# Side Chains at the Surface of a RelE/ParE Toxin: A Binder Study

The target is a type II toxin-antitoxin system RelE/ParE family toxin from Sphingomonas.

Target sequence: MAEVVWVGAATDQLVAIAAYIRQFNPKAADETAAKLRSLANSLSTLPRRGRPATADTRELTSVRPYIIRYRVSADGELVIILSVRHSRRRAS

Starting binder sequence: MEKEIADALADVSVKTAKKIIKEFAKDEEEARTLLREGFNFSVEKGKIKTGDKEKAIREYKKKFSKVAKELGVEVVFEAQ

Co-folded model of the target and the binder:
Amino acid sequence: MAEVVWVGAATDQLVAIAAYIRQFNPKAADETAAKLRSLANSLSTLPRRGRPATADTRELTSVRPYIIRYRVSADGELVIILSVRHSRRRAS
Amino acid sequence: MEKEIADALADVSVKTAKKIIKEFAKDEEEARTLLREGFNFSVEKGKIKTGDKEKAIREYKKKFSKVAKELGVEVVFEAQ
């Protein structure tokens, strides 16, 4: 199984997403954050299942409208979670 | 790209840091760069978390020196 590592920026983005949603729906904020964290951490198995993206990265898109961007080591034993963003915002 | 990888080094064990550097550094010079940047990120995070810059420097010098030694890479860690 692959080890899943979050960069600080990705963790901050998840926290920011939850904080934004909480202004409107605290229950949805908690549910969305939990779904995104669980989805990213599920990359410990079959880590290459996300769609290919730029610069040798991959994306998970199943928790709409959010996109998890990540990299997988060549041996498949390490996953680095690079960002969590809203699909209507460009990665930068 | 190297900054994202260096950021990941801050939050992992010595064993995992070695694995990351072995996987993502193309050569010895890039490994030194990742080690330096990982150290810098770690010290900054530790300083913010605890307010004790000198403790963070000591702690992360130990960690990153161990990673460098186990990789067989010579590198000097300079605090800000």
């Amino acid at each position: 199984m692959a080890e899943v590592v979050w960069v600080g920026a990705a963790t901050d983005q998840l926290v920011a997403i939850a904080a934004y949603i909480r202004q409107f729906n605290p229950k949805a904020a908690d549910e969305t954050a939990a779904k995104l964290r669980s989805l990213a951490n599920s990359l410990s198995t079959l880590p290459r299942r996300g769609r290919p993206a730029t610069a040798d990265t991959r994306e998970l898109t199943s928790v709409r409208p959010y996109i998890i961007r990540y990299r997988v080591s060549a041996d498949g034993e390490l996953v680095i979670i690079l960002s969590v963003r809203h699909s209507r915002r460009r990665a930068s | 790209m190297e900054k994202e990888i260096a950021d990941a080094l801050a939050d992992v064990s010595v064993k995992t840091a070695k694995k990351i550097i072995k996987e993502f550094a193309k050569d010895e010079e890039e490994a030194r760069t990742l080690l330096r940047e990982g150290f810098n990120f770690s010290v900054e995070k530790g300083k913010i978390k605890t307010g004790d810059k000198e403790k963070a420097i000591r702690e992360y010098k130990k960690k990153f020196s161990k990673v460098a030694k186990e990789l067989g890479v010579e590198v000097v860690f300079e605090a800000q």

Every structure here, and every change in binding, is a computed prediction, not a measurement.

## Lysine 19 to glutamate, isoleucine 20 to threonine

True or false: changing the binder's lysine 19 to glutamate and isoleucine 20 to threonine makes it a weaker binder of the target?

True; it is predicted to become much weaker. Both residues sit on the binder's helix 2. In the starting design, Ile20 packs against the target's Leu78, while Lys19 only grazes the target's Glu77. The variant's placement is too uncertain to read new contacts. Threonine is smaller and more polar than isoleucine, so it probably suits Leu78 less well, but the two edits are not separated. The starting design remains the running best.

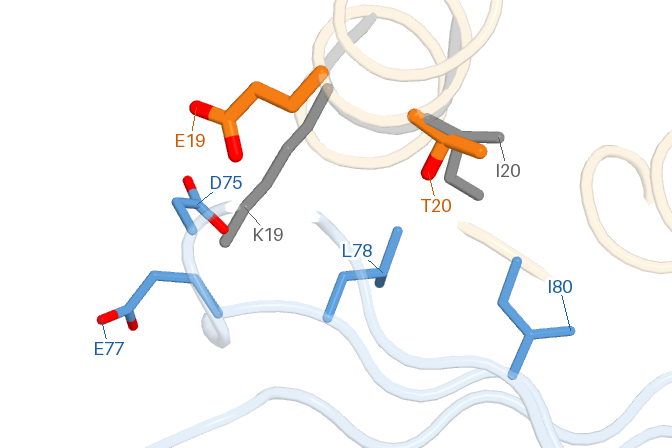
Lysine 19 to glutamate and isoleucine 20 to threonine, with the variant laid onto the earlier design's pose: old side chains gray, new ones orange, and target residues Asp75, Glu77, Leu78 and Ile80 blue. In every panel, a dashed line is a polar contact in that particular model; the text goes by what most predictions agree on, which may be fewer bonds.

## Alanine 6 to leucine, aspartate 7 to glutamate, glutamate 78 to serine

Could you give a verdict on alanine 6 to leucine, aspartate 7 to glutamate and glutamate 78 to serine, made together: a help, a hindrance, or neither for binding the target?

A hindrance, by prediction. Of the three binder residues, only Asp7, on helix 1, has a steady contact beforehand: it packs against the target's Val7, and its side chain hydrogen-bonds to the backbone of Gly8. Glutamate keeps the charge but is longer, which may disturb that close fit. The new contacts can't be read reliably, and the blame can't be divided. The running best is unchanged.

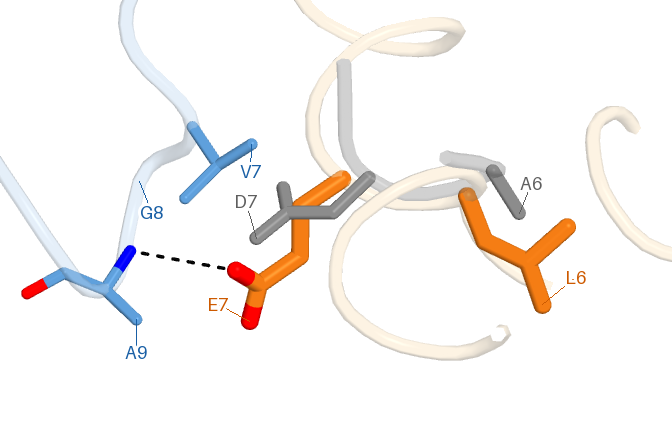
Aspartate 7 to glutamate and alanine 6 to leucine, with target residues Val7, Gly8 and Ala9.

## Isoleucine 20 to tyrosine, glutamate 23 to valine

Is the variant with isoleucine 20 to tyrosine and glutamate 23 to valine better, worse, or the same as the running best for binding the target?

Much worse, according to the prediction. Ile20 again gives up its place against the target's Leu78. Glu23, also on helix 2, starts out packed against the target's Ser73 and Ala74, with a side-chain hydrogen bond to Ala74's backbone. Valine cannot make that bond, and tyrosine is far bulkier than isoleucine; either could contribute. No trustworthy arrangement emerges for the new side chains, and neither edit is kept.

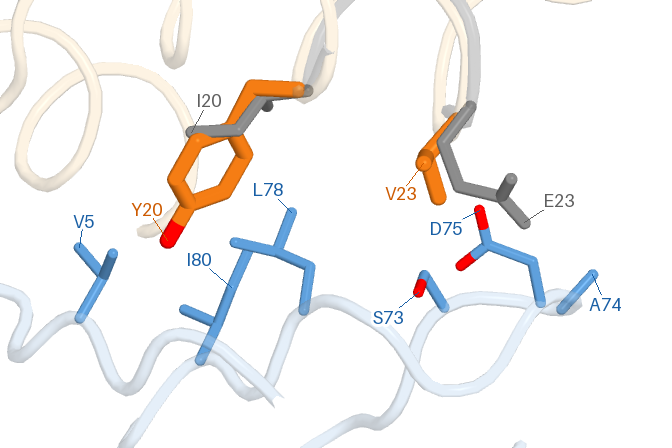
Glutamate 23 to valine and isoleucine 20 to tyrosine, with the variant laid onto the earlier design's pose, beside target residues Val5, Ser73, Ala74, Asp75, Leu78 and Ile80.

## Aspartate 11 to asparagine, glutamate 23 to lysine

For the variant with aspartate 11 to asparagine and glutamate 23 to lysine, what is the direction of any change in binding to the target?

Upward: binding is predicted to improve. Lys23 trades the old hydrogen bond for salt bridges with the target's Asp75 and Glu77, and it packs against Ser73, Asp75 and Leu78. A positive charge plausibly suits this acidic patch better than a negative one. Asn11, in a loop, makes only slight contact with the target's Trp6, Val7 and Gly8. Elsewhere, the binder's Lys19 gains a salt bridge with the target's Glu3, and Phe24 packs against Leu78. The edits' shares remain unknown, but both carry forward in the new running best.

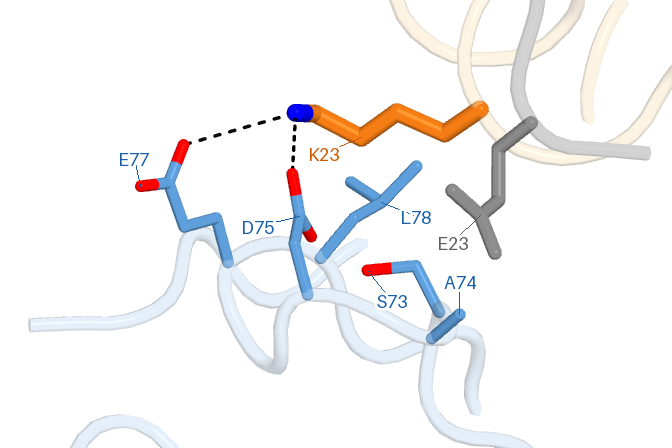
Glutamate 23 to lysine, with target residues Ser73, Ala74, Asp75, Glu77 and Leu78.

## Isoleucine 5 to phenylalanine, aspartate 7 to serine

If isoleucine 5 to phenylalanine and aspartate 7 to serine were the only differences from the running best, would binding remain the same?

No, it would be expected to decrease sharply. On helix 1, Phe5 gains packing against the target's Arg71, where Ile5 had only a faint touch on Ile80. Asp7, however, was packed against Val7 and hydrogen-bonded through its side chain to the backbones of Gly8 and Ala9. Ser7 merely brushes Ala9. Serine's shorter, uncharged side chain may be unable to replace those contacts, though the edits were made together. The running best stands.

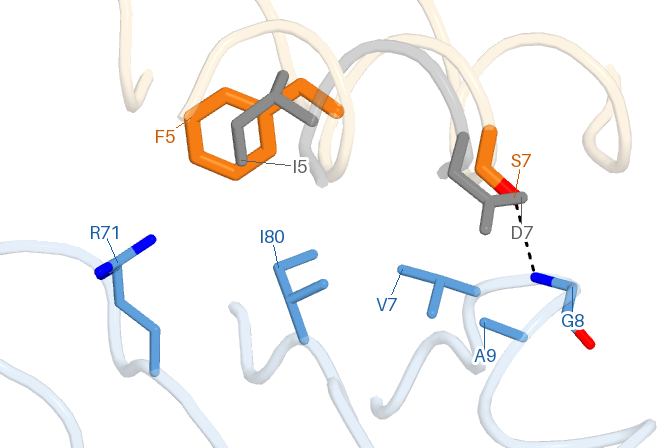
Aspartate 7 to serine and isoleucine 5 to phenylalanine, with target residues Val7, Gly8, Ala9, Arg71 and Ile80.

## Glutamate 4 to lysine, aspartate 7 to leucine, valine 12 to isoleucine

True or false: glutamate 4 to lysine, aspartate 7 to leucine and valine 12 to isoleucine together make the binder a weaker binder of the target?

True; the predicted loss is large. The binder's Glu4 forms salt bridges with the target's Arg69 and Arg71 and packs against Leu82. Lysine would bring positive charge to two arginines, a likely source of repulsion. Leucine also lacks the polar group with which Asp7 reaches the Gly8 and Ala9 backbones. Val12 had little contact with the target's Val5 to begin with. The variant's own contacts are unclear, and the three edits are dropped.

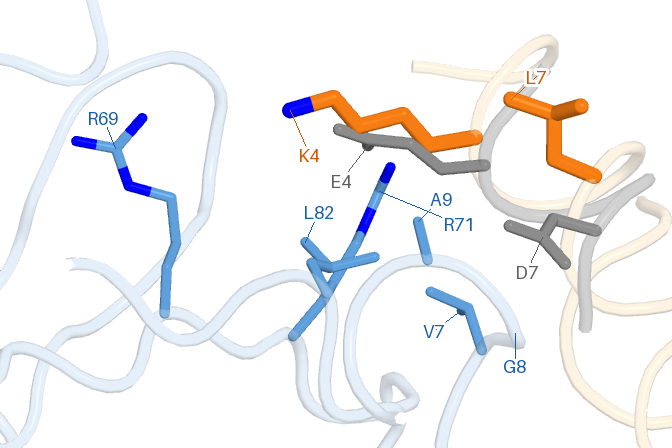
Glutamate 4 to lysine and aspartate 7 to leucine, with target residues Val7, Gly8, Ala9, Arg69, Arg71 and Leu82.

## Lysine 19 to leucine, lysine 23 to alanine

What is your verdict on lysine 19 to leucine with lysine 23 to alanine: a help, a hindrance, or neither for binding the target?

A serious hindrance, the prediction says. Both lysines lose their salt bridges: Lys19's with the target's Glu3, and Lys23's with Asp75 and Glu77. Leu19 has only light contact with Glu3 and Leu78, and Ala23 with Ser73 and Leu78. Uncharged side chains cannot answer these acidic residues, which probably explains part of the fall. The running best keeps both lysines.

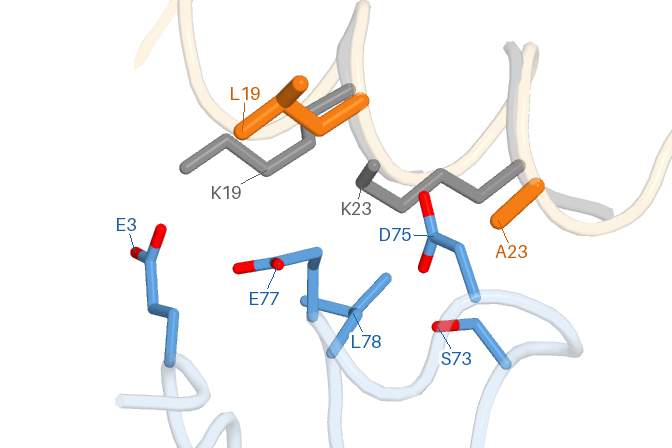
Lysine 23 to alanine and lysine 19 to leucine, with target residues Glu3, Ser73, Asp75, Glu77 and Leu78.

## Aspartate 7 to asparagine, lysine 23 to leucine, phenylalanine 24 to methionine

Is the variant with aspartate 7 to asparagine, lysine 23 to leucine and phenylalanine 24 to methionine better, worse, or the same as the running best for binding the target?

Much worse, as modelled. The binder shifts on the target. Asn7 has no steady contact, and Leu23 packs against Arg71, Val72, Ser73 and Ile80 but has no salt bridges. Phe24 had spanned Arg71, Ser73, Leu78 and Ile80; Met24 keeps only Ile80. Glu4 loses its link to Arg69, while Lys19 exchanges Glu3 for Glu77. Leucine's lack of charge may matter, but the shift prevents a clean assignment. None of the edits is retained.

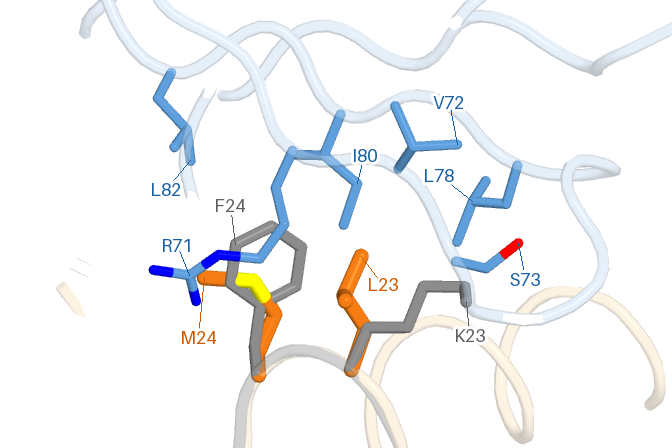
Lysine 23 to leucine and phenylalanine 24 to methionine, with the old binder laid onto the new pose, beside target residues Arg71, Val72, Ser73, Leu78, Ile80 and Leu82.

## Alanine 8 to isoleucine, isoleucine 20 to tyrosine

For the variant with alanine 8 to isoleucine and isoleucine 20 to tyrosine, which way does binding to the target move?

Downward: binding is predicted to deteriorate greatly. Before the edits, the small Ala8 on helix 1 packs against the target's Ile80, and Ile20 against Leu78. Both replacements are larger, so crowding is a reasonable suspicion, but the variant's position is too poorly defined to show it. The running best continues unaltered.

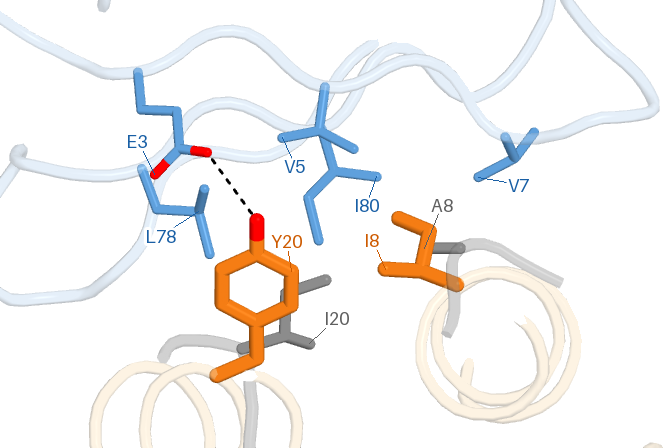
Alanine 8 to isoleucine and isoleucine 20 to tyrosine, with target residues Glu3, Val5, Val7, Leu78 and Ile80.

## Threonine 16 to arginine, lysine 23 to glutamate

If threonine 16 to arginine and lysine 23 to glutamate were the only differences from the running best, would binding remain the same?

No, a large decrease is predicted. Glu23 would face the target's Asp75 and Glu77 with like charge, where Lys23 makes salt bridges. Repulsion is therefore a plausible factor. Thr16, on helix 2, hydrogen-bonds to the target's Glu3; arginine's charge should suit that acid, so charge gives no reason to blame this edit. The new contacts cannot be resolved, and the running best retains Thr16 and Lys23.

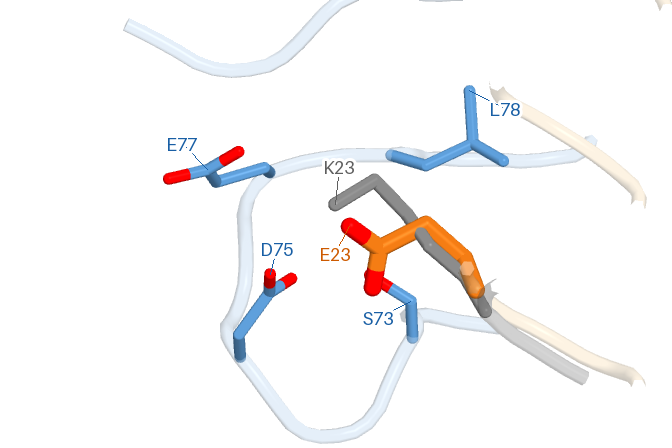
Lysine 23 to glutamate, with target residues Ser73, Asp75, Glu77 and Leu78.

## Glutamate 4 to leucine, aspartate 7 to serine

True or false: glutamate 4 to leucine and aspartate 7 to serine make the binder a weaker binder of the target?

True; it is predicted to become weaker. Leu4 loses the salt bridges to the target's Arg69 and Arg71, leaving light contact with Val7, Arg69 and Leu82. Ser7 keeps a side-chain hydrogen bond to Gly8's backbone but loses the one to Ala9 and the packing on Val7. New packing by the binder's Met1 on Leu82 and Ala8 on Val7 does not appear to compensate. Loss of Glu4's charge is a likely contributor, not an isolated cause. Neither edit carries forward.

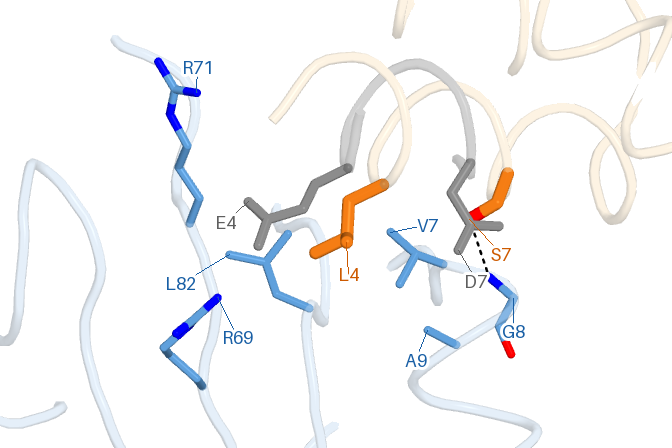
Glutamate 4 to leucine and aspartate 7 to serine, with target residues Val7, Gly8, Ala9, Arg69, Arg71 and Leu82.

## Alanine 8 to lysine, isoleucine 20 to threonine

How would you judge alanine 8 to lysine with isoleucine 20 to threonine: a help, a hindrance, or neither for binding the target?

A major hindrance, on the predicted evidence. Ala8 and Ile20 pack against the target's Ile80 and Leu78, respectively. Lysine introduces a long, charged chain, and threonine a more polar one, so both may suit these greasy neighbors poorly. With no dependable picture of the variant, the edits' effects stay entangled. The running best does not change.

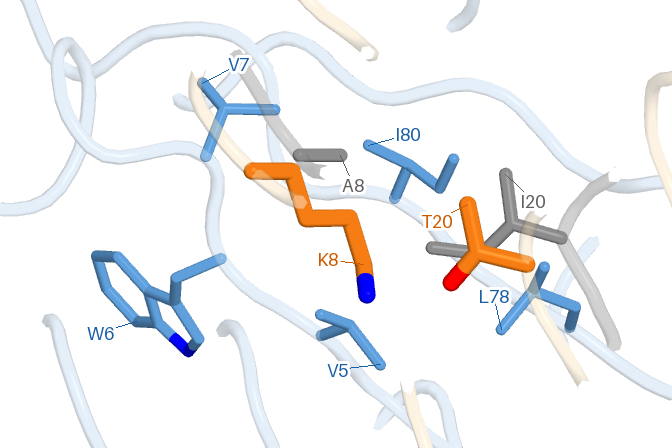
Alanine 8 to lysine and isoleucine 20 to threonine, with target residues Val5, Trp6, Val7, Leu78 and Ile80.

## Lysine 55 to leucine, glutamate 59 to methionine, lysine 61 to isoleucine

Is the variant with lysine 55 to leucine, glutamate 59 to methionine and lysine 61 to isoleucine better, worse, or the same as the running best for binding the target?

About the same, by prediction. All three residues lie on the binder's helix 4 and have no steady target contact before or after the edits, which fits the small effect. Met1 gains packing against the target's Arg71, without a clear benefit. The running best keeps its original helix 4.

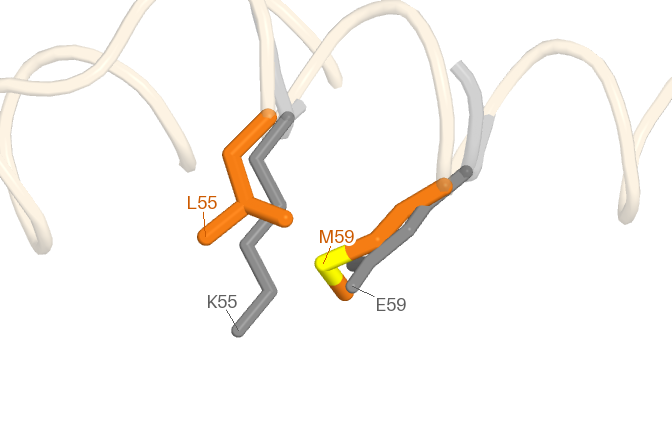
Lysine 55 to leucine and glutamate 59 to methionine, with no target residue close enough to be drawn.

## Lysine 19 to isoleucine, lysine 23 to histidine

For the variant with lysine 19 to isoleucine and lysine 23 to histidine, what direction does binding to the target take?

Strongly downward, the prediction indicates. Isoleucine cannot reproduce Lys19's salt bridge with the target's Glu3. Histidine is shorter than lysine and often uncharged, so it may be a poor substitute beside Asp75 and Glu77. The resulting contacts are unresolved, as is each edit's share. Both lysines stay in the running best.

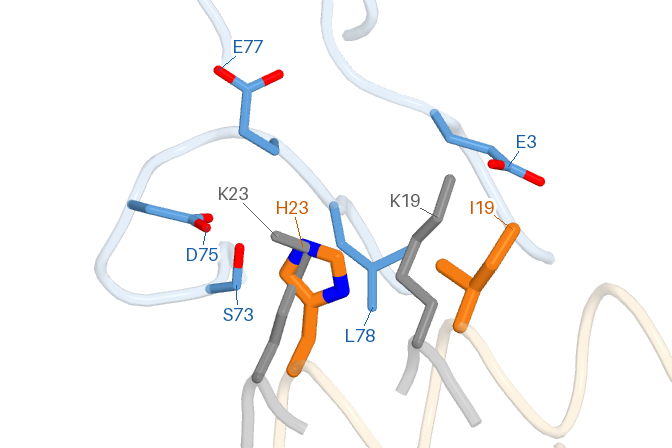
Lysine 23 to histidine and lysine 19 to isoleucine, with target residues Glu3, Ser73, Asp75, Glu77 and Leu78.

## Glutamate 4 to tryptophan, threonine 16 to histidine, lysine 23 to histidine

If glutamate 4 to tryptophan, threonine 16 to histidine and lysine 23 to histidine were the only differences from the running best, would binding remain the same?

No, it would be predicted to decrease greatly. Trp4 packs against the target's Arg71, Ile80 and Leu82 but loses Glu4's salt bridges. His16 keeps the hydrogen bond to Glu3 and adds packing on Val5. His23 still packs against Ser73 and Leu78, without the links to Asp75 and Glu77. Added aromatic surface may not repay the lost charge pairing, though three edits are mixed here. The running best remains in place.

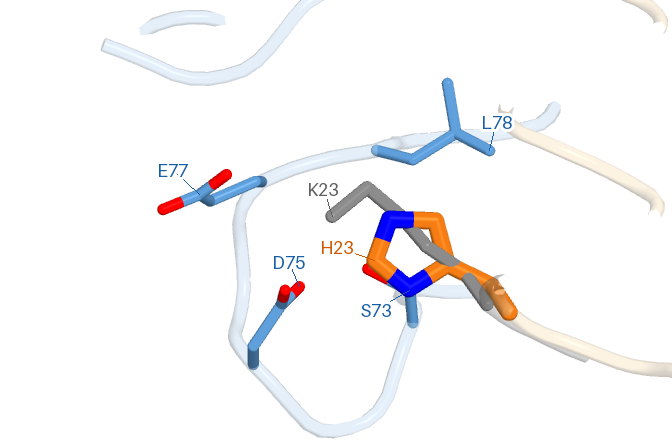
Lysine 23 to histidine, with target residues Ser73, Asp75, Glu77 and Leu78.

## Alanine 8 to glutamine, lysine 19 to arginine

True or false: alanine 8 to glutamine and lysine 19 to arginine make the binder a weaker binder of the target?

True, and much weaker by prediction. Arg19 preserves the positive charge that pairs with the target's Glu3, so charge alone does not explain the result. Glutamine is larger and more polar than Ala8, which packs against Ile80, and may fit less well. The variant's contacts are not defined well enough to decide. Neither edit is adopted.

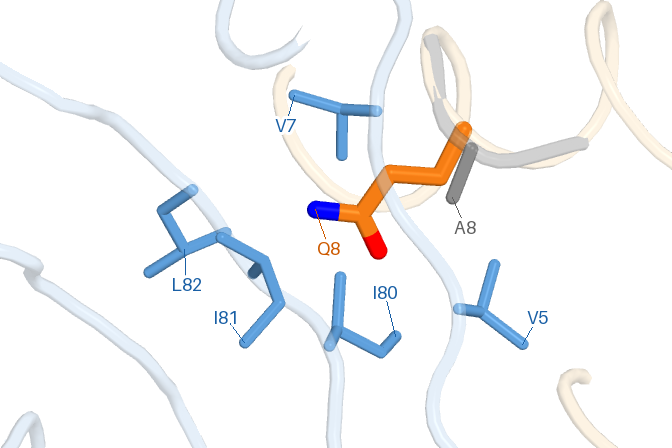
Alanine 8 to glutamine, with the variant laid onto the earlier design's pose, beside target residues Val5, Val7, Ile80, Ile81 and Leu82.

## Alanine 10 to tyrosine, lysine 45 to arginine

What is your verdict on alanine 10 to tyrosine with lysine 45 to arginine: a help, a hindrance, or neither for binding the target?

A large help, according to the prediction. Lys45, on helix 3, had no steady contact; Arg45 packs against the target's Gly8 and forms a salt bridge with Asp12. Arginine's larger charged group may favor that pairing. Tyr10, like Ala10, has no steady contact. Elsewhere, Ile5 packs against Ile80, Ala8 against Val7, and Asp7 gains a backbone-to-backbone hydrogen bond with Gly8. The gain belongs to the pair, and both edits enter the new running best.

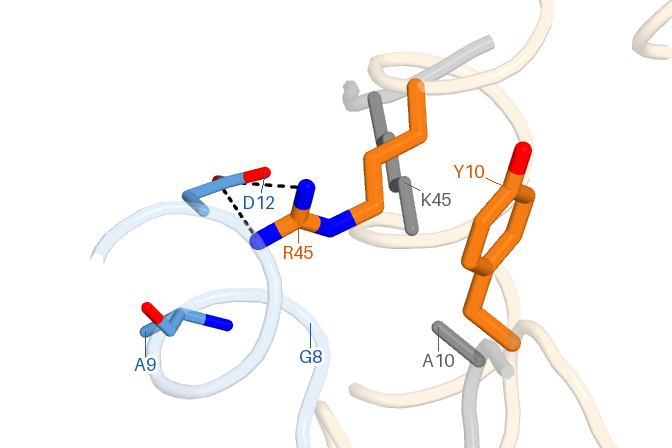
Lysine 45 to arginine and alanine 10 to tyrosine, with target residues Gly8, Ala9 and Asp12.

## Isoleucine 21 to valine, lysine 49 to glutamate, phenylalanine 64 to leucine

Is the variant with isoleucine 21 to valine, lysine 49 to glutamate and phenylalanine 64 to leucine better, worse, or the same as the running best for binding the target?

Better, by prediction. Yet these residues, on helices 2, 3 and 4, have no steady target contact before or after, and Glu4 even loses its packing on the target's Leu82. The contacts do not explain the improvement. All three edits carry forward together.

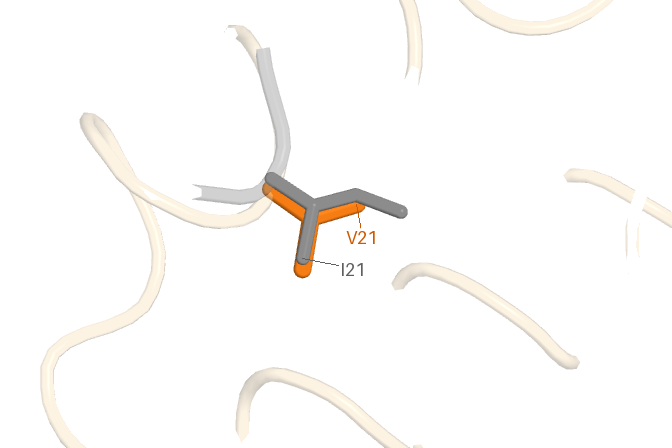
Isoleucine 21 to valine, with no target residue close enough to be drawn.

## The overall best design

The last variant is the overall best, predicted to bind far better than the starting design. It combines tyrosine 10, asparagine 11, valine 21, lysine 23, arginine 45, glutamate 49 and leucine 64.

Final binder sequence: MEKEIADALYNVSVKTAKKIVKKFAKDEEEARTLLREGFNFSVERGKIETGDKEKAIREYKKKLSKVAKELGVEVVFEAQ

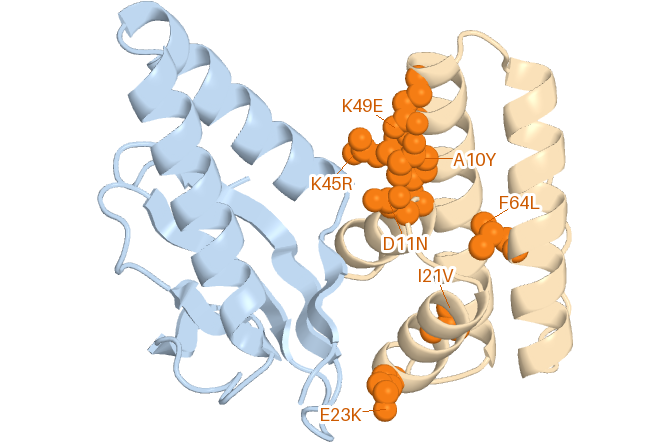
The whole final complex, with the target pale blue, the binder pale orange, and side chains that differ from the start shown as orange spheres.

## What this target wants from a binder

The predictions favor matching charge around a greasy center. On the binder, Lys19 and Lys23 answer the target's acidic Glu3, Asp75 and Glu77, while Glu4 answers Arg69. Arg45 reaches Asp12. Avoid removing or reversing these charges without a replacement contact, but remember that charge is not everything: arginine at position 19 appeared in a much weaker variant.

In the center, Ile20 and Phe24 pack against the target's Leu78 and Ile80. The predictions favor keeping a medium-sized greasy residue at 20 and the broad aromatic at 24. Ala8 looks best left small, since variants with larger residues there all fell. Asp7 suits the Gly8 and Ala9 backbones, and no replacement tried there accompanied a gain. Thr16 is worth keeping for its contact with Glu3.

These are cautious preferences, because every variant combined edits. Positions away from the target can be neutral, as on helix 4, or accompany a gain that contacts cannot explain.